Refining a nanobody against a putative monooxygenase

The target, a putative monooxygenase from Streptomycetaceae: MSEVTVVGRVVAKAGKEAELAQLLQAVIEPTRNEEGSLHYSIQQSIETPEEFIAIERWRHTEDLQRHFRSAHSQHLAAAVESLLAEPIKITTYRELTCGESPHEGDR

The starting nanobody (VHH): EVQLVESGGGVVQPGGSLRLSCAASGFTFSENFMYWYRQAAGIERELIASISDGSDTVYVDSVKGRFTISRDNSENTMYLQMNSLRAEDTGLYYCATPQITDGYRRAVWGQGTLVTVSS

The predicted pose of the binder on its target:
Amino acid sequence: MSEVTVVGRVVAKAGKEAELAQLLQAVIEPTRNEEGSLHYSIQQSIETPEEFIAIERWRHTEDLQRHFRSAHSQHLAAAVESLLAEPIKITTYRELTCGESPHEGDR
Amino acid sequence: EVQLVESGGGVVQPGGSLRLSCAASGFTFSENFMYWYRQAAGIERELIASISDGSDTVYVDSVKGRFTISRDNSENTMYLQMNSLRAEDTGLYYCATPQITDGYRRAVWGQGTLVTVSS
Repeated sequence: MSEVTVVGRVVAKAGKEAELAQLLQAVIEPTRNEEGSLHYSIQQSIETPEEFIAIERWRHTEDLQRHFRSAHSQHLAAAVESLLAEPIKITTYRELTCGESPHEGDR
Repeated sequence: EVQLVESGGGVVQPGGSLRLSCAASGFTFSENFMYWYRQAAGIERELIASISDGSDTVYVDSVKGRFTISRDNSENTMYLQMNSLRAEDTGLYYCATPQITDGYRRAVWGQGTLVTVSS
């Protein structure tokens, strides 16, 4: 059972940044309420304001797959289509941790 | 491969009716929300109706009461019944569903079916 980290990259067409932001903001609360949602936030790039990312953590891959089938996720994907300069890119990651164990001479 | 094929478009007079079909293949149709869009000349595509995996429906105001979206999961087909058609309903009608392939989430579209409402 491994947590999965997701970065969802969303890029607005010129002039559509505010409209895209509103749609992205609308899914934050429903997504945070899903079973297995450990973190969900939307970030807008400071340097390139048309670019947004969703930073996500899910308890298991199964929870992420269920999220993609949810009403709010499917409605978002459909609603943003005309606003995007490029398709939503979904990239998954495994967290690299530093081992934490009480141990003499631990290095 | 995910494919959507629209059919049923044609030329009708104002006040007339048409029934569009969207045949789907290559994915689990019954688990997906399905969407109808239309595109008039010179305008971006607009969402007009959606139907959930549980057959709950949502419509934009301009078509509410005139259009009815439905689905038949045994036939992998979605429908749009269009009644009381108006000149402003003229356009290319697409069905769509979001899909994830190769790490991208994007709508899959059909080729569209043309609806022309003219006297």

The site combines a largely helical stretch of the target, from Phe68 to Ser82, with a loop and strand running from Pro87 to Ile90. The nanobody's Phe33, Tyr35 and Tyr37 meet the helical part. Its CDR3 loop reaches both parts, with Gly103 and Arg105 pairing backbone to backbone with target Ile90 and Ile88, respectively.

All structures and binding effects here are computed, not measured. Numbering is sequential along each chain and follows no antibody scheme, and residues are the nanobody's unless marked as the target's.

1. What does valine in place of Arg105, in CDR3, do? It is computed to be neutral, and the starting design stays. Arginine hydrogen-bonds to target Ser73 and the backbone of target Phe68. Valine gives up those bonds but keeps the backbone pairing and rests against target Ile88 and Ile90, so nonpolar packing may make up the difference.

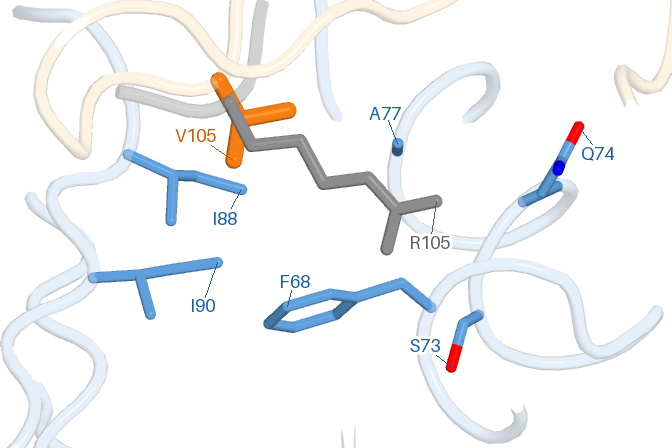
Valine (orange) in place of Arg105 (gray), with target residues including Phe68, Ser73, Ile88 and Ile90 in blue. The close-ups each come from a single predicted structure, whose polar contacts are dashed; the discussion ignores those that don't recur across predictions.

2. What about lysine in place of Ser50 in CDR2, together with glutamate, arginine and leucine in place of Asp102, Gly103 and Arg106 in CDR3? This variant is computed to be strongly unfavorable. The original residues mostly lie along the target's Pro87 to Ile90 stretch. The variant cannot be placed reliably on the target, so its contacts are unknown and no single replacement can be blamed.

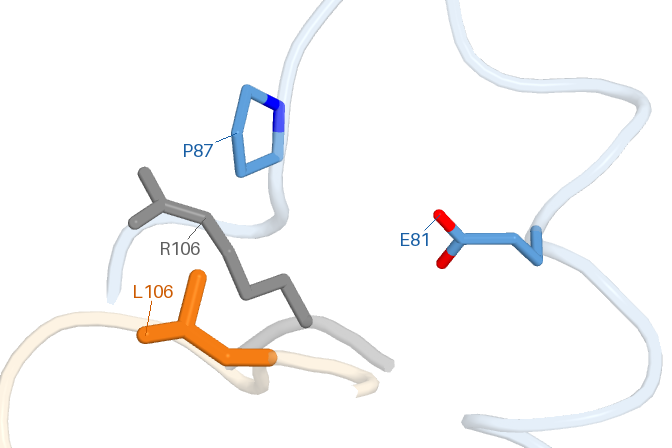
Leucine in place of Arg106, overlaid on the earlier design's pose near target Glu81 and Pro87.

3. How does glutamate in place of Asp102 fare alone? The computed effect is negligible. Both acidic side chains only graze target Lys89, and the extra length finds no new partner.

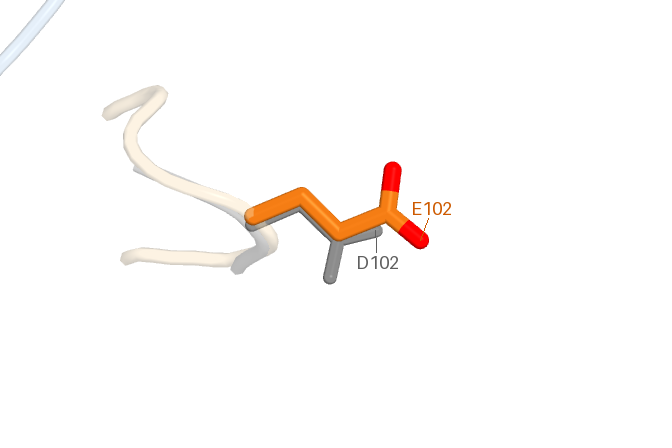
Glutamate in place of Asp102, with no target residue near enough to show.

4. What follows from leucine in place of Pro98, early in CDR3? It is computed to be favorable and gives the best design so far. Proline lies against target Gln74 and Ala77, while leucine also reaches target Ala78, plausibly covering more of this alanine-rich surface. Elsewhere, Glu44 gains a salt bridge to target Lys13, and Tyr35 loses its hydrogen bond to target His75.

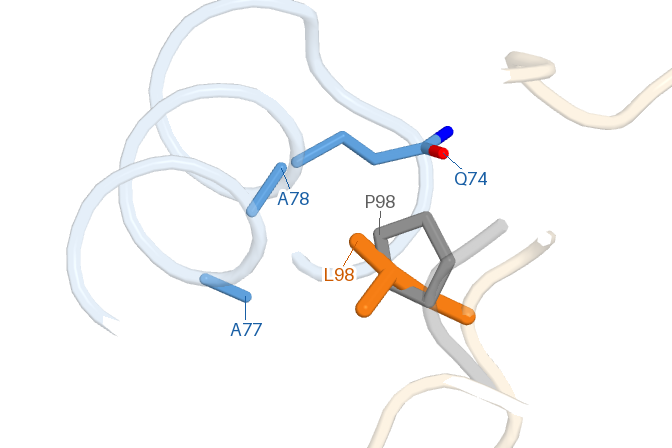
Leucine in place of Pro98, beside target Gln74, Ala77 and Ala78.

5. What happens with histidine and arginine in place of Phe33 and Tyr35 in CDR1, plus alanine and lysine in place of Gly103 and Arg105? The combination is computed to be highly unfavorable. No dependable binding arrangement emerges. The old aromatic rings cover target Ala71, Gln74 and Ala78, and the other two residues pair with the target's backbone, so disturbing both areas together may be too much.

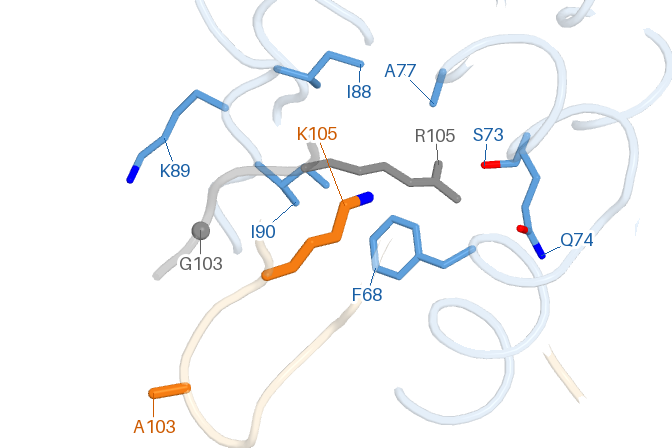
Lysine in place of Arg105 and alanine in place of Gly103, superimposed on the earlier pose near target Phe68, Ile88 and Ile90.

6. Does asparagine in place of Asp102 matter? Removing this charge is computed to make little difference, and aspartate stays. In the best design so far, the backbone of Asp102 hydrogen-bonds to target Lys89. Asparagine has no lasting contact, which suggests that the bond is dispensable or offset by a new one between Tyr35 and target Gln74.

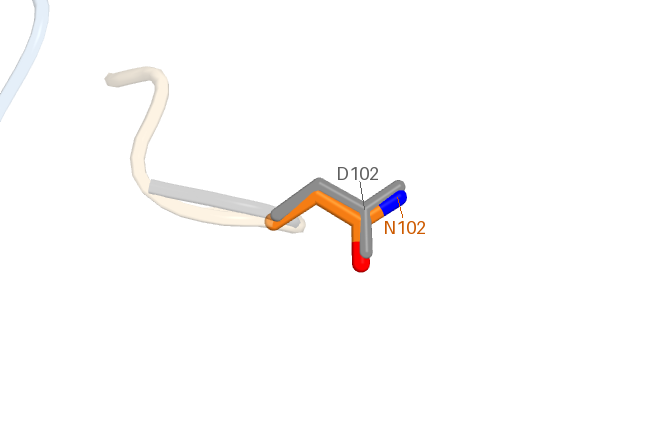
Asparagine in place of Asp102, with no target residue within drawing range.

7. What is the effect of arginine in place of Ser50? It is computed to be strongly unfavorable. Serine has no regular partner, whereas arginine hydrogen-bonds to target His75, and Glu31 gains a salt bridge to target Arg69. However, Tyr37 loses its bond to the backbone of target Ala78. The long, charged side chain may shift how the nanobody sits on the helix.

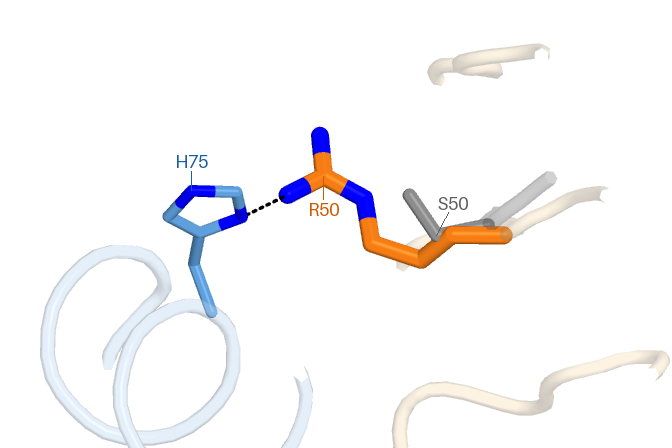
Arginine in place of Ser50, next to target His75.

8. How does the design respond to tyrosine and leucine in place of Glu31 and Phe33 in CDR1, with histidine and glutamate in place of Gly103 and Tyr104 in CDR3? The result is computed to be very unfavorable. The variant's position on the target is uncertain. It removes the rings that lie against target Ala71, Gln74, Pro87 and Lys89, but the four effects cannot be separated.

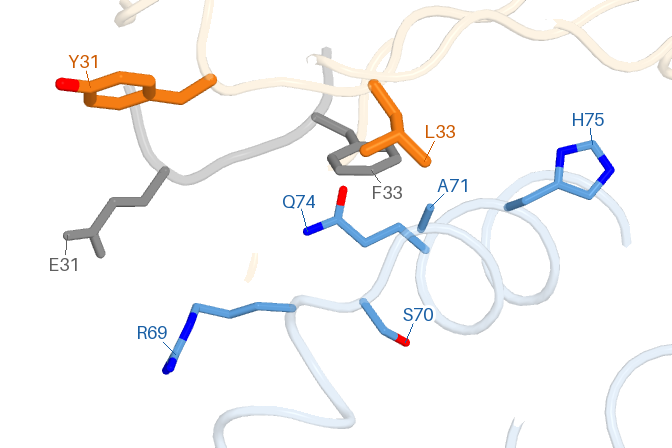
Leucine in place of Phe33 and tyrosine in place of Glu31, near target Arg69, Ala71, Gln74 and His75.

9. What does arginine in place of Gly103 do by itself? It is computed to be unfavorable. The backbone bond to target Ile90 survives, but the neighbors loosen: Ile100 leaves target Ile90, Asp102 loses its bond to target Lys89, and Tyr104 leaves target Pro87. Adding a side chain may distort the loop.

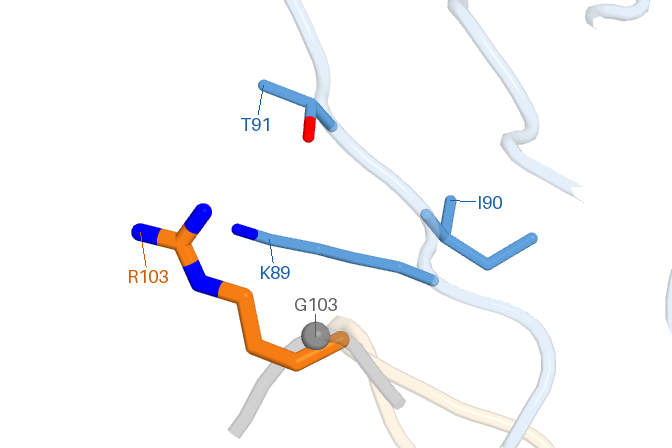
Arginine in place of Gly103, alongside target Lys89, Ile90 and Thr91.

10. And leucine in place of Gly103? This too is computed to be unfavorable. The backbone pairing again holds, while Ile100 and Asp102 lose the same contacts. Since leucine is uncharged, charge alone is unlikely to be the trouble at this position.

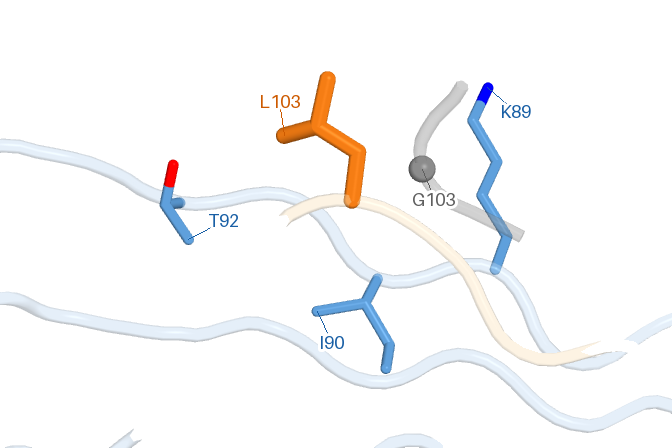
Leucine in place of Gly103, with target Lys89, Ile90 and Thr92.

11. What comes of glutamine in place of Arg106? The replacement is computed to be neutral and is not kept. Either side chain leans on target Pro87, a contact that apparently needs no positive charge.

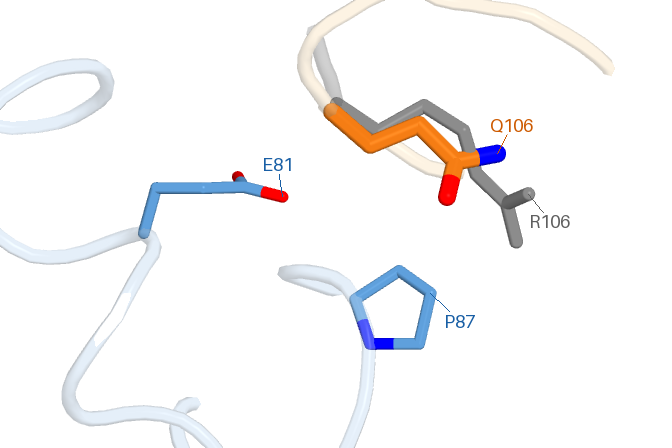
Glutamine in place of Arg106, near target Glu81 and Pro87.

12. How does tryptophan in place of Tyr104 compare? The computed outcome is essentially unchanged, so tyrosine remains. Both rings sit against target Pro87 and Lys89, and the larger one reaches no further partner. Tyrosine may already cover the useful surface.

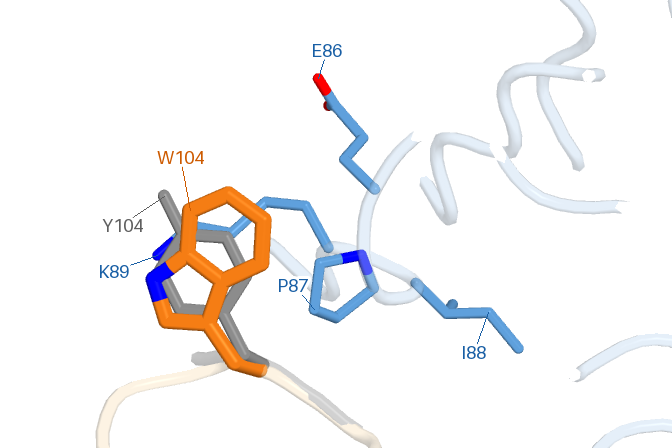
Tryptophan in place of Tyr104, beside target Glu86, Pro87, Ile88 and Lys89.

13. What about alanine in place of Gly103, on its own? It is computed to be unfavorable. Alanine preserves the backbone bond to target Ile90, while Asp102 loses its bond to target Lys89. That loss is an incomplete explanation, because variant 6 tolerates it. A cost from just a methyl group suggests that the loop depends on glycine's small size or backbone freedom.

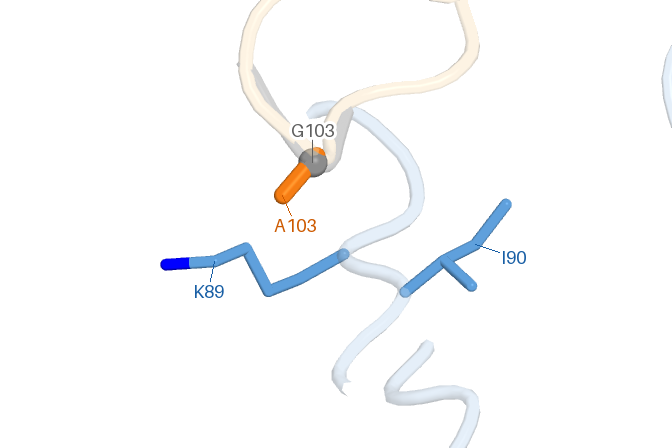
Alanine in place of Gly103, next to target Lys89 and Ile90.

14. Where does methionine in place of Ile100, in CDR3, lead? The variant is computed to be favorable and, with Leu98 retained, becomes the best design so far. Both side chains touch target Phe68 and Ile90, so the list of partners does not explain the gain. Flexible, unbranched methionine may fit this hydrophobic patch more closely. Nearby, Ala107 gains contact with target Glu81, and Arg105 comes away from target Ile90.

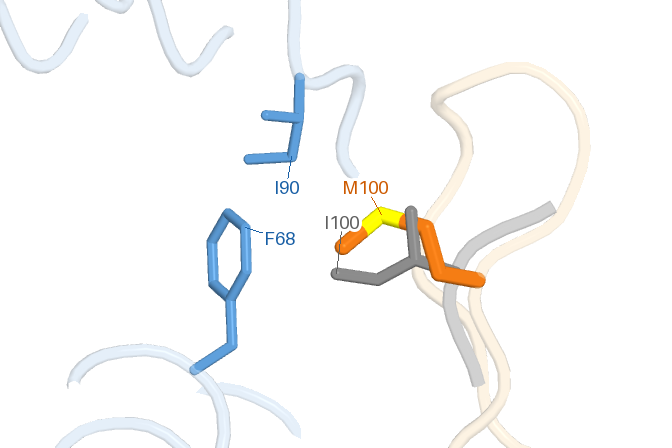
Methionine in place of Ile100, with target Phe68 and Ile90.

15. Does isoleucine in place of Arg106 change anything? It is computed to be neutral, leaving the best design so far as it is. Contact with target Pro87 becomes faint, while Tyr35 gains a hydrogen bond to target Gln74. Close packing at position 106 seems to matter little.

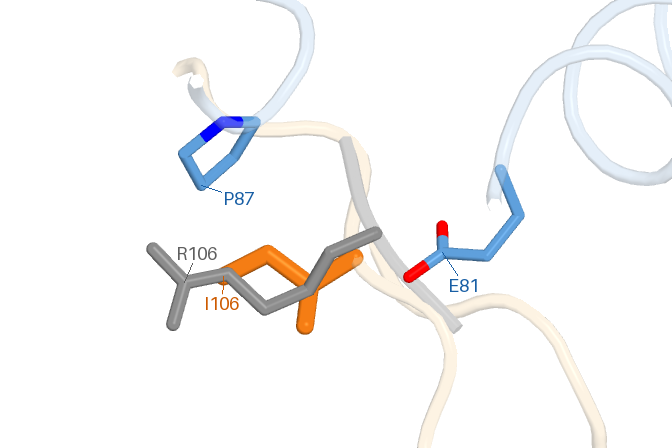
Isoleucine in place of Arg106, near target Glu81 and Pro87.

16. What results from tryptophan in place of Gly103? It is computed to be strongly unfavorable. The backbone bond to target Ile90 persists, but Asp102 loses its bond to target Lys89, and Arg105 trades its packing against target Phe68 and Ile88 for target Ile90. The bulky ring probably disturbs the loop more than smaller side chains do.

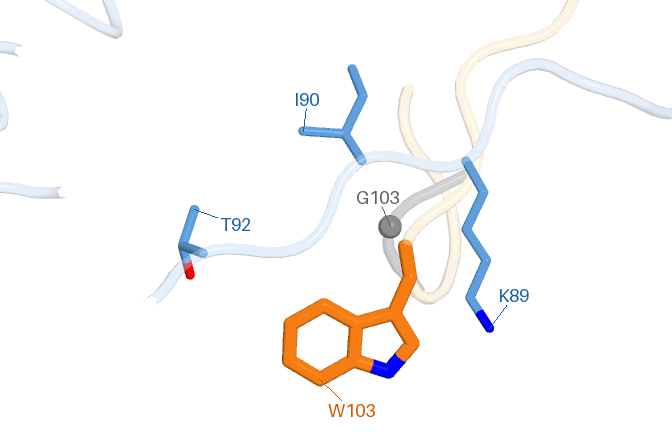
Tryptophan in place of Gly103, alongside target Lys89, Ile90 and Thr92.

17. What happens with histidine in place of Asn32 in CDR1, tyrosine in place of Val58 in CDR2, and methionine and isoleucine in place of Arg105 and Arg106? Together they are computed to be favorable, and all four enter the best design so far. Tyr58 settles against target His75, which valine only brushes, while position 32 still has no stable contact. Met105 keeps just the backbone pairing with target Ile88, and Ile106 skims target Pro87. The new aromatic contact is a plausible contributor, but no variant isolates it.

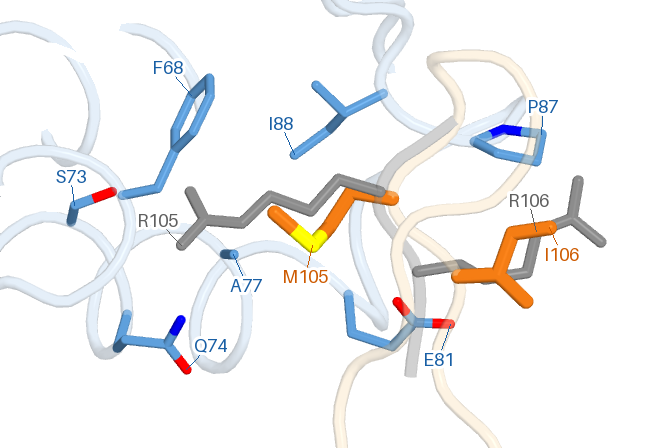
Methionine in place of Arg105 and isoleucine in place of Arg106, near target Phe68, Glu81, Pro87 and Ile88.

18. How does leucine in place of Gly103 fare in this altered loop? It is computed to be unfavorable, and glycine stays. Leucine keeps the backbone pairing and adds packing against target Lys89, but Asp102 loses its bond to that residue. The added contact apparently cannot repay the cost of giving up glycine.

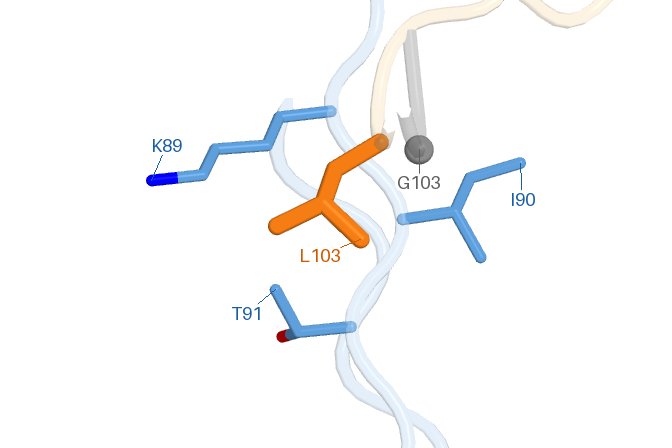
Leucine in place of Gly103, beside target Lys89, Ile90 and Thr91.

The best design overall is variant 17, which carries His32, Tyr58, Leu98, Met100, Met105 and Ile106. It is computed to be far more favorable than the start, and its interface is predicted with confidence.

Its sequence: EVQLVESGGGVVQPGGSLRLSCAASGFTFSEHFMYWYRQAAGIERELIASISDGSDTYYVDSVKGRFTISRDNSENTMYLQMNSLRAEDTGLYYCATLQMTDGYMIAVWGQGTLVTVSS

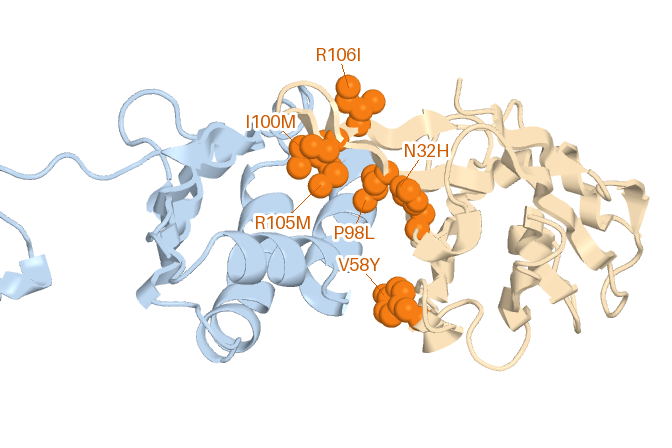
The whole final complex, with the target pale blue, the nanobody pale orange and the side chains that differ from the start as orange spheres.

Along the target's helical surface, the predictions favor aromatic and nonpolar side chains. Phe33 covers target Ala71 and Gln74, Tyr35 and Tyr37 hydrogen-bond to the helix backbone, and Tyr58 meets target His75, although none of these is tested alone. Framework residues add support, with Leu47 against target Ala78 and Ala79, Trp109 against target Glu81, and Glu44 paired with target Lys13. The clearest single gains come from leucine at 98, over target Ala77, and methionine at 100, against target Phe68 and Ile90.

Along the target's strand, the predictions favor a CDR3 that pairs its backbone with target Ile88 and Ile90 and keeps glycine at 103. Either tyrosine or tryptophan serves at 104, and positions 102, 105 and 106 accept uncharged residues. The predictions weigh against any side chain at 103, against arginine at 50, and against combined replacements that strip aromatic contacts while also altering that glycine.